Q: The target is the PTS galactitol transporter subunit IIB from Bacillota.

Target sequence: MAERPVEILVACGSGIASSSVAAEAVKKICKEAGIPVNVHKGTVQTIQSSAKNMDIVMTTSNFRGHIDKPLIKVFGLISGIGKDKVAKEIVQTCKEVLAKQE

Starting minibinder: EDMIEEYMEAAKSFKKEIKKGNKEAKKRFKEVMKMMREEYRGMKNRPYSEADLKEYKEIYDMFEKVKKEVLN

Computed backbone of the complex, before any changes:
């Protein structure tokens, strides 16, 4: 079995407050869905360089670049507004990543 | 990719819910504004352009307008 945890980067502008809150929410969402994940925190400025080591990138802040990985906007995990829509997108994207591992 | 739609949706919802007297929304809004202020402070210590900083400041100012309207 070559299945491994989904590698997720959660980025914000400062790398401190909002990425920490969002990362905890992502961990909880994935745990409840039975999805194995490793959640990493960073800044928007490190997305481009870090993305090659990640399966999914999530951001609470603007990102002006290009990556060949899924990018999910997760400010709703912080505000609570649209949180269910964001959670569904996270779970669906993780399942797609896991399906490719098989 | 820009977050303007997500920020605007949140600000609009907070304004609506706080006007209705939703105490949980009011508490969350205050937490969000504190977090955005800390984010901006942290961004100033990183190599963001003045345009990026201005863009984020404008979003924070949008939330400040909601605060003045509903938390006075």
């Amino acid at each position: 079995m070559a299945e491994r945890p989904v590698e997720i980067l959660v980025a914000c502008g400062s790398g401190i407050a909002s990425s920490s809150v969002a990362a905890e929410a992502v961990k909880k969402i994935c745990k409840e869905a039975g999805i194995p994940v490793n959640v990493h925190k960073g800044t928007v400025q490190t997305i481009q360089s870090s993305a090659k080591n990640m399966d999914i990138v999530m951001t609470t802040s603007n990102f002006r670049g290009h990556i060949d990985k899924p990018l999910i906007k997760v400010f709703g995990l912080i505000s609570g507004i649209g949180k269910d829509k964001v959670a569904k997108e996270i779970v669906q994207t993780c399942k797609e990543v896991l399906a490719k591992q098989e | 990719e820009d977050m303007i739609e997500e920020y605007m949706e949140a600000a609009k919802s907070f304004k609506k819910e706080i006007k209705k007297g939703n105490k949980e929304a009011k508490k969350r809004f205050k937490e969000v504004m504190k977090m955005m202020r800390e984010e901006y402070r942290g961004m100033k210590n990183r190599p963001y352009s003045e345009a990026d900083l201005k863009e984020y400041k404008e979003i924070y100012d949008m939330f400040e307008k909601v605060k003045k309207e509903v938390l006075n």

A: Every structure and outcome here comes from computation, and none reflects a measured affinity.

Q: Round 1 puts A10R into the binder's first helix. How does it fare?

A: It underperforms the starting design in silico by a large margin. A10 nestles against the target's F75 and I81, whereas the arginine version has no reliable predicted pose. A long, charged side chain probably fits poorly against these hydrophobic residues.

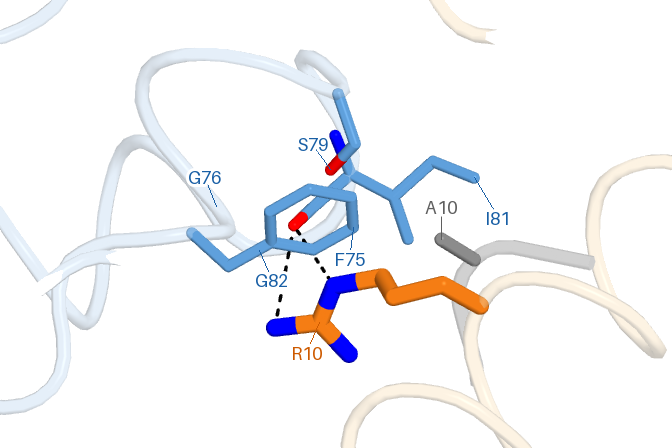
A10R near target F75 and I81, with the old side chain gray, the new one orange and target residues blue. Here and below, any dashes link polar atoms that lie close in one sampled model; the text goes by what most predictions agree on, which may be fewer bonds.

Q: Round 2 tries A10M+E55G. What happens?

A: The pair badly underperforms in silico, again with no dependable pose. Binder E55 had offered a hydrogen bond to target N62 and a salt bridge to R64. Either change could be responsible, but methionine and arginine are both much larger than alanine, so position 10 may be short of room.

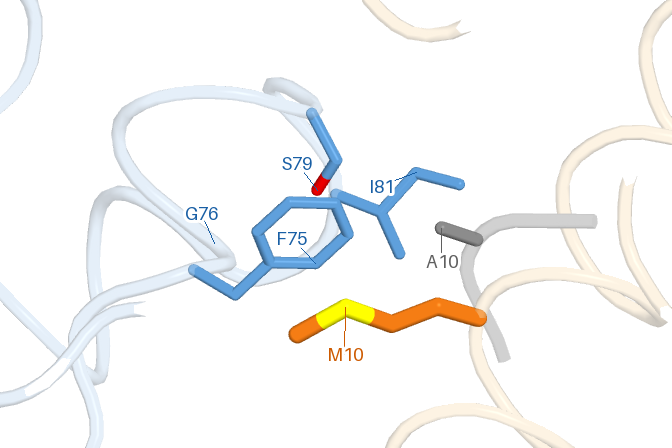
A10M beside target F75, G76, S79 and I81.

Q: And round 3, with D2E+R46K+D52A?

A: It comes out level in silico, so the starting design remains the running best. Binder E2 gains a salt bridge to target R64 and a backbone hydrogen bond to K73. K46 still rests on target S14 and T43 but lacks arginine's bond to the S14 backbone, and A52 gives up a faint contact with R64. These effects may be small or may cancel.

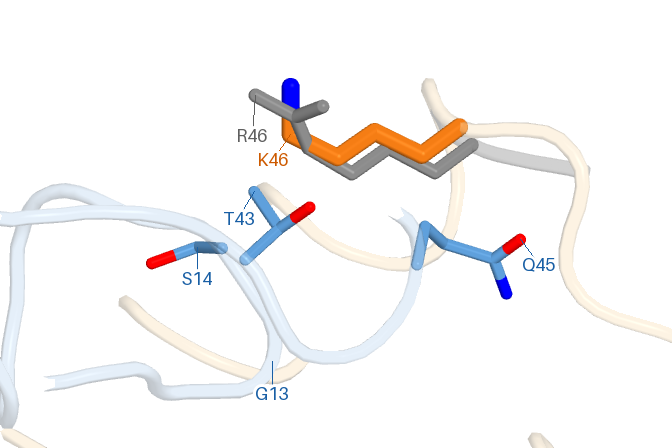
R46K with target S14, T43 and Q45.

Q: What does M3F+P47G+E55D do in round 4?

A: It plainly underperforms in silico. Binder M3 lies against target T60, S61, N62, K73 and F75, with a backbone hydrogen bond to N62. Phenylalanine shifts toward T59 and L71, losing that bond and the F75 contact. G47 loses proline's packing and backbone bond with target Q45, while D55 keeps glutamate's partners. Binder E1 also loses its backbone bond to target F63. Positions 3 and 47 are the likelier culprits, though neither is isolated.

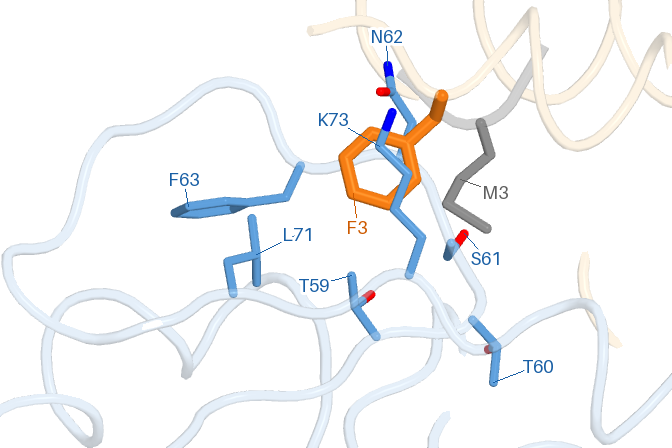
M3F among target T59, S61, N62, L71 and K73.

Q: Round 5 is R46Q alone. What is the result?

A: It ties with the running best in silico. In this binder loop, glutamine keeps the hydrogen bond to the target's S14 backbone but stops packing against S14 and T43. Neither the positive charge nor that packing seems essential.

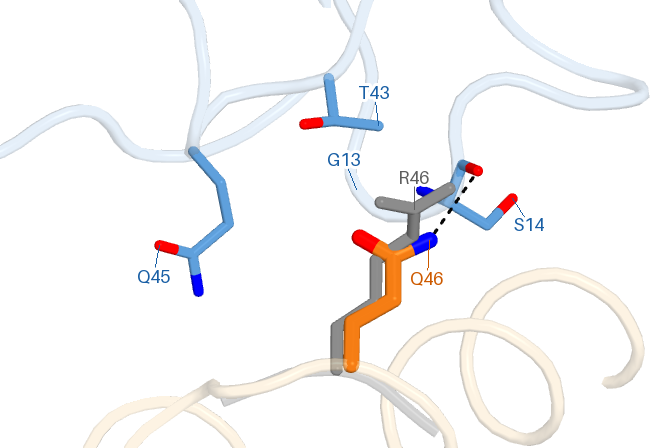
R46Q near target S14 and T43.

Q: How about F14Y in round 6?

A: Performance in silico is essentially unchanged. The binder's ring still lies on target S79, and the added hydroxyl bonds to that residue's backbone. The new bond may only repay the cost of taking the hydroxyl away from water.

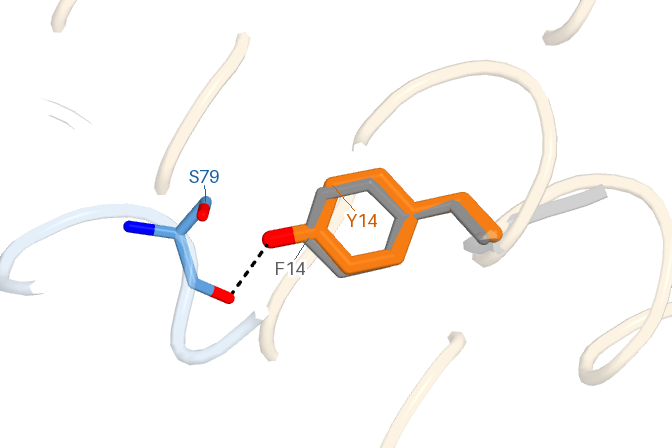
F14Y next to target S79.

Q: Round 7 makes M35I in the second helix. How does that compare?

A: It clearly outperforms in silico and becomes the running best. Methionine touches target A17, S18 and I78, and isoleucine keeps these while adding V21. A branched, less flexible hydrophobic side chain plausibly fits this largely nonpolar patch more snugly.

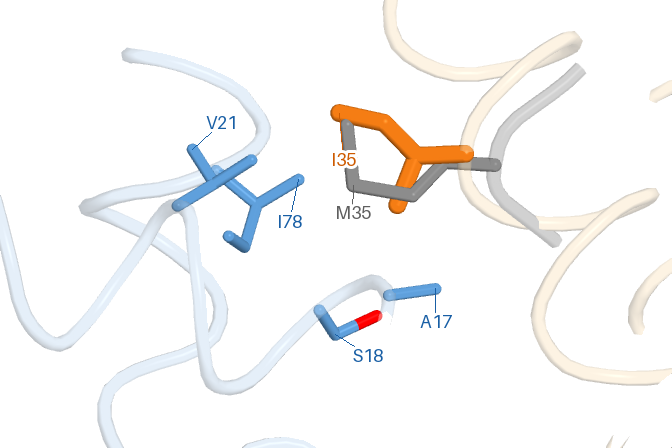
M35I with target A17, S18, V21 and I78.

Q: What comes of E55A+F63L in round 8?

A: The pair matches the running best in silico and is not kept. Binder position 55 loses its links to target N62 and R64, and binder position 63 leaves target F75. Meanwhile, binder M36 picks up F75, and V32 reaches target S79. The third helix's original contacts look replaceable, which casts more suspicion on A10M in round 2, although glycine could also have loosened that helix.

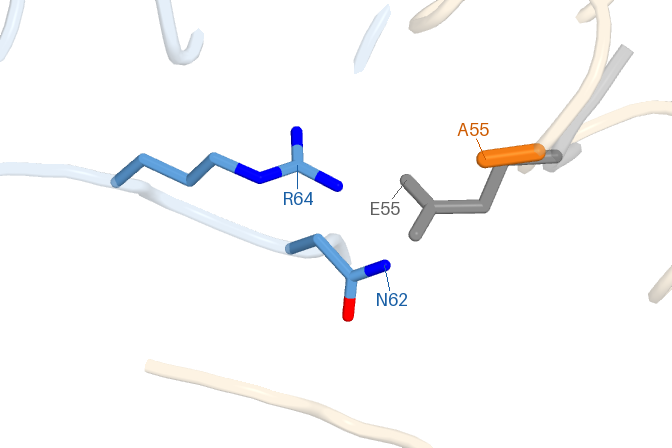
E55A near target N62 and R64.

Q: Round 9 combines E9H+S13N+E39Q. Where does it land?

A: Far behind: it underperforms heavily in silico. Binder H9 only grazes target I81, where glutamate had packed, while N13 retains serine's contact there. Binder E39 hydrogen-bonds to the target's G13 and S18 backbones and to the S18 and S61 side chains. Glutamine drops the S18 backbone bond and the packing on C12. A carboxylate may suit this cluster of donors better than an amide, but the other changes, and bonds lost at binder E1 and M3, could contribute.

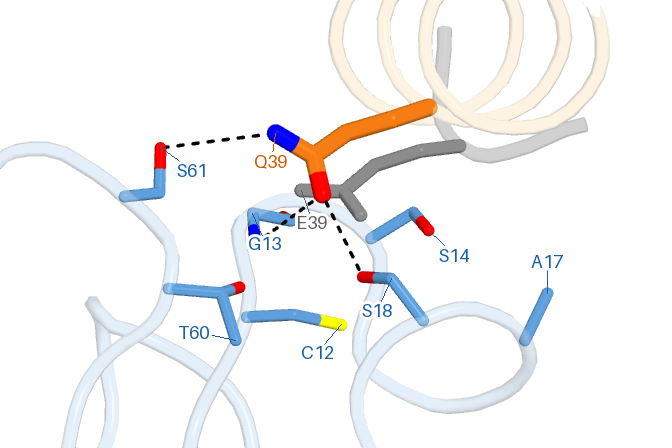
E39Q among target C12, G13, S18 and S61.

Q: Round 10 has E1L, at the binder's N-terminus. Does it matter?

A: It makes no appreciable difference in silico. Leucine gives up a salt bridge to target K73 and adds contact with T59, while keeping the packing on L71 and K73 and the backbone pairing with target F63. The charge appears dispensable here.

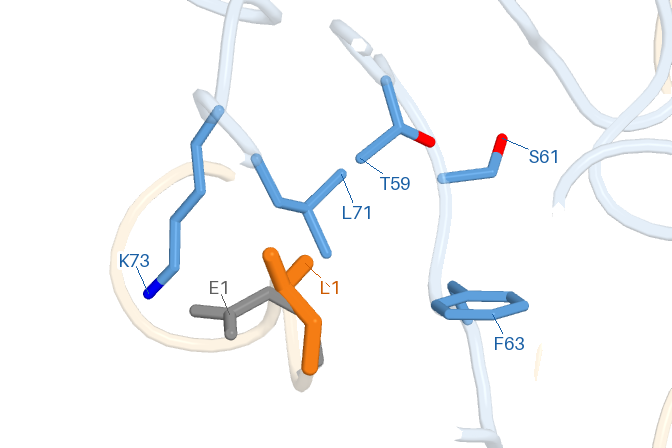
E1L beside target T59, F63, L71 and K73.

Q: What about E39Y in round 11?

A: The design underperforms drastically in silico. No trustworthy pose emerges to replace the one in which glutamate bonds to target G13, S18 and S61. A bulky, neutral ring probably can neither fit that site nor accept the same set of hydrogen bonds. This single change supports the suspicion about position 39 from round 9.

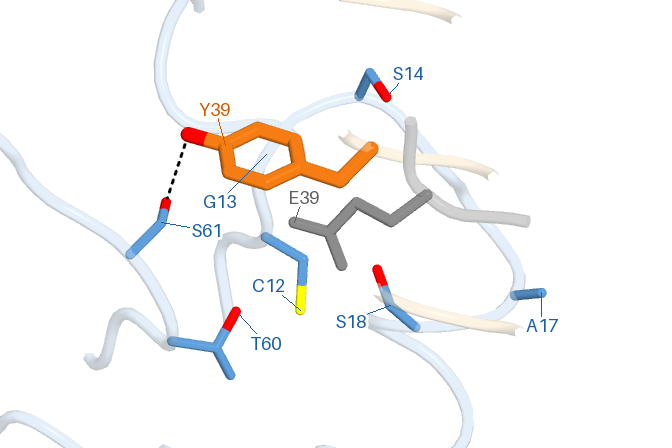
E39Y with target C12, G13, S18 and S61.

Q: Round 12 pairs E1A+V32T. How do they do?

A: Together they plainly outperform the running best in silico, and both are carried forward. Binder A1 loses the salt bridge to target K73 but retains the backbone pairing with target F63. Where V32 packed on target I78, threonine hydrogen-bonds to the I78 backbone and touches S79, offering a hydroxyl in much the same shape. Binder R28 also gains a bond to the target's L77 backbone. The threonine is a tempting explanation, but it is not tested alone.

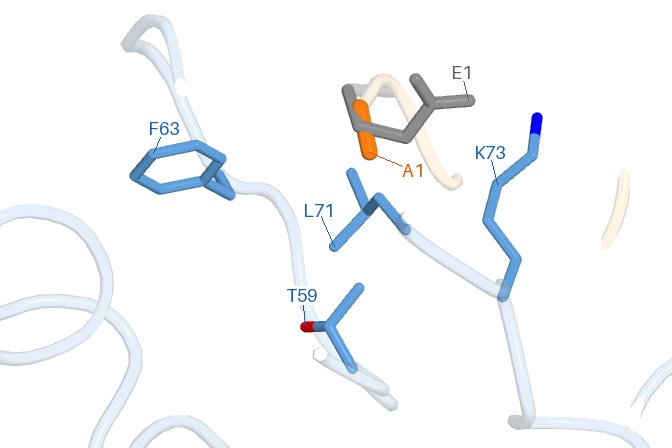
E1A near target F63, L71 and K73.

Q: And E9F+R28H in round 13?

A: This version clearly underperforms in silico. Binder F9 packs more closely on target I81, but H28 merely brushes S79 and loses arginine's bonds to the L77 and I78 backbones. The bond from binder T32 to I78 disappears too. Arginine's reach and hydrogen-bond donors likely suit this helix end, despite the like charge of target K83 nearby, though E9F may share the blame.

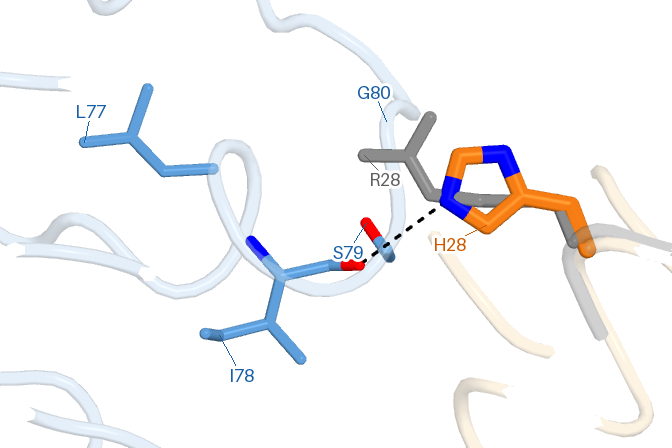
R28H beside target L77, I78 and S79.

Q: Round 14 brings A1Q+F14M+M36L. What is the outcome?

A: In silico, it underperforms by a wide margin. Binder Q1 keeps the backbone pairing with target F63 but leaves K73. M14 still touches target S79 and I81, and L36 still touches F75. Elsewhere, binder M3 loses F75 and T32 loses S79. These modest shifts do not explain so large a drop.

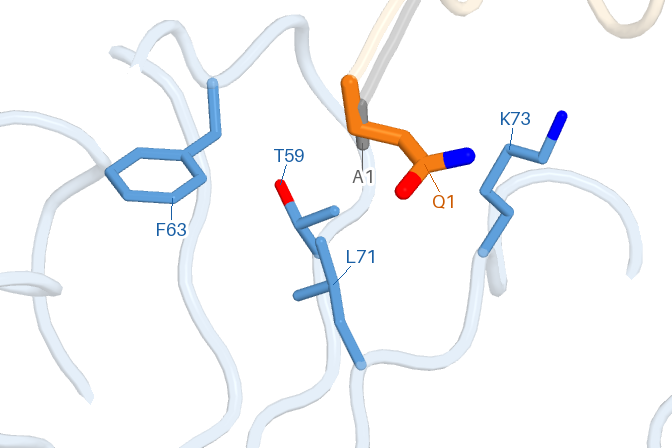
A1Q with target F63, L71 and K73.

Q: How does A1S+Y48K fare in round 15?

A: It distinctly underperforms in silico. Binder S1 loses the backbone pairing with target F63 and the packing on L71 and K73. Binder Y48 had covered target G13, V44 and Q45 and bonded to the G13 backbone, whereas lysine scarcely reaches Q45. Binder T32 and E39 lose hydrogen bonds as well. Both ends of the interface seem to loosen, so neither change can be singled out.

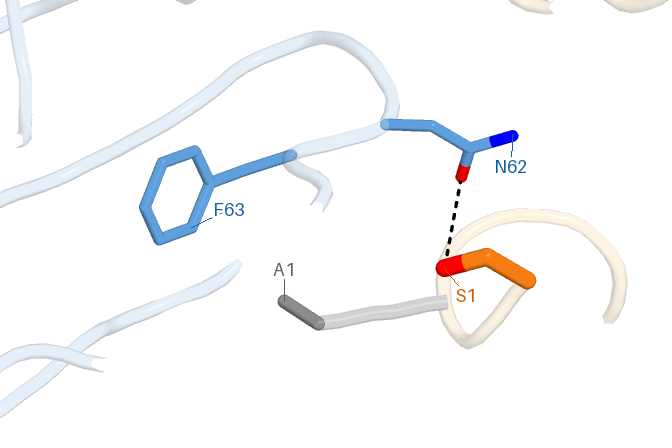
A1S near target N62 and F63, with the old binder laid onto the new pose.

Q: Round 16 places A51E in the third helix. What follows?

A: The result is a draw in silico, and alanine stays. Neither side chain makes lasting contact with the target, which probably explains the indifference.

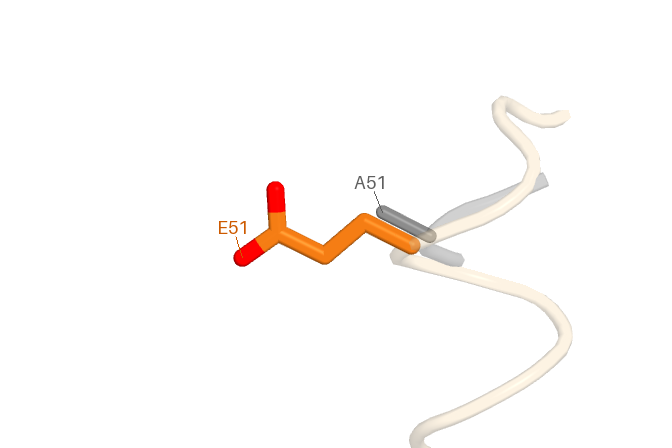
A51E, with no target residue close enough to draw.

Q: What does round 17 show for I35Q?

A: Glutamine plainly underperforms isoleucine in silico. It keeps target V21 and I78 but loses A17 and S18, and binder E39 loses its bond to the S18 backbone. Alongside round 7, this suggests that touching V21 is not enough: the patch favors a compact hydrophobic side chain, which may also steady the nearby glutamate.

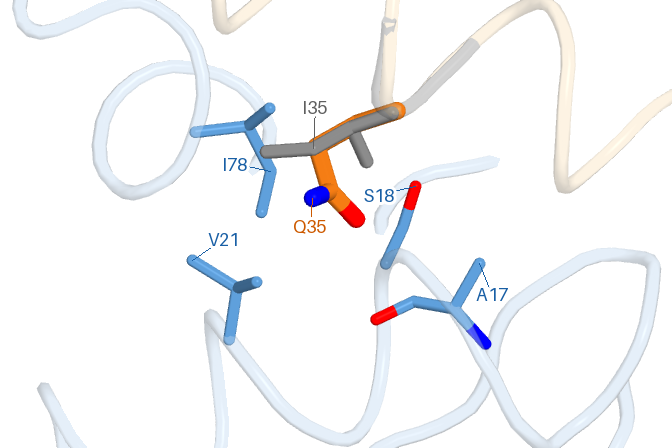
I35Q among target A17, S18, V21 and I78.

Q: Round 18 tries E31F+G42M+D52Y. How does it compare?

A: The trio clearly outperforms in silico and becomes the running best. All three positions previously had little or no target contact. Now binder F31 packs on target V21, M42 covers S14, I16 and A17, and Y52 lies against V44 and N62 while bonding to the N62 backbone. Larger side chains probably bury more surface around the existing interface, and replacing glycine may steady the helix. Their individual shares are unknown.

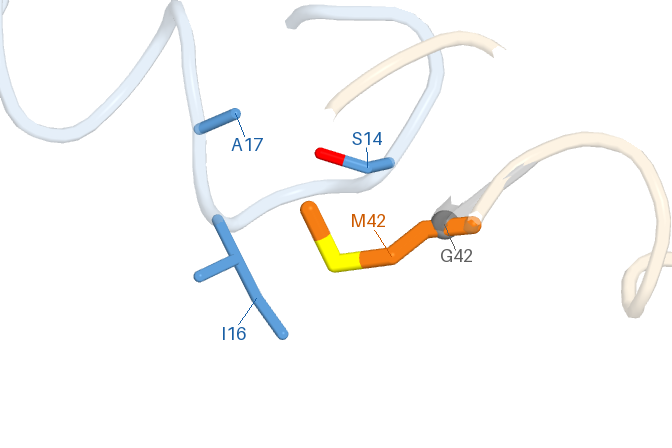
G42M with target S14, I16 and A17.

Q: And D2A+M3F in round 19?

A: The pair clearly underperforms in silico. Binder A2 loses the backbone bond to target K73. F3 again gives up target T60, F75 and the backbone bond to N62, and binder A1 detaches from target F63, L71 and K73. The resemblance to round 4 suggests that a rigid ring displaces the N-terminus where flexible methionine fits, although M3F never appears alone.

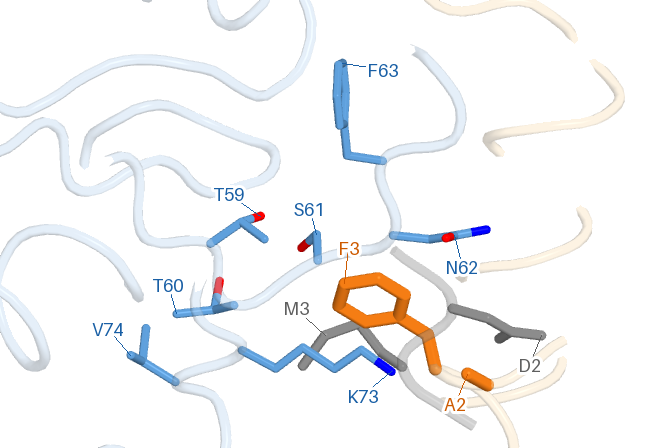
M3F and D2A beside target T59, T60, S61, N62 and K73.

Q: Which design is best overall?

A: The round 18 design, which carries E1A+E31F+V32T+M35I+G42M+D52Y. It far outperforms the starting design in silico, and its interface is predicted with confidence.

Its sequence is: ADMIEEYMEAAKSFKKEIKKGNKEAKKRFKFTMKIMREEYRMMKNRPYSEAYLKEYKEIYDMFEKVKKEVLN

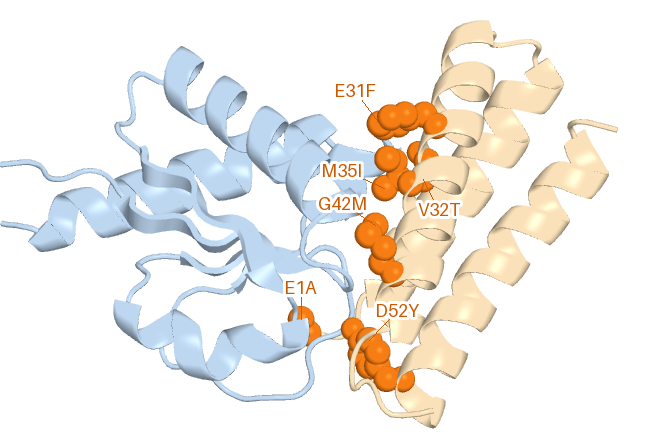
The whole final complex, with the target pale blue, the binder pale orange and side chains that differ from the start as orange spheres.

Q: What does this target want from a binder?

A: The predictions most clearly favor glutamate at binder position 39, bonding to target G13, S18 and S61; a branched hydrophobic residue at 35, against target A17, V21 and I78; and a small one at 10, against target F75 and I81.

With less certainty, since the evidence comes from combined changes, they favor arginine at binder position 28 and threonine at 32 to bond with the target backbone around I78. They also favor methionine at 3, an N-terminus paired with the backbone of target F63, and tyrosine at 48 over target G13 and V44. Large hydrophobic or aromatic residues at binder positions 31, 42 and 52 help as a group.

Binder positions 46, 51 and 55 look tolerant, and extra salt bridges or hydrogen bonds do not automatically help. The predictions argue against bulk at 10, a polar amide at 35, replacing the carboxylate at 39 and, more tentatively, an aromatic ring at 3.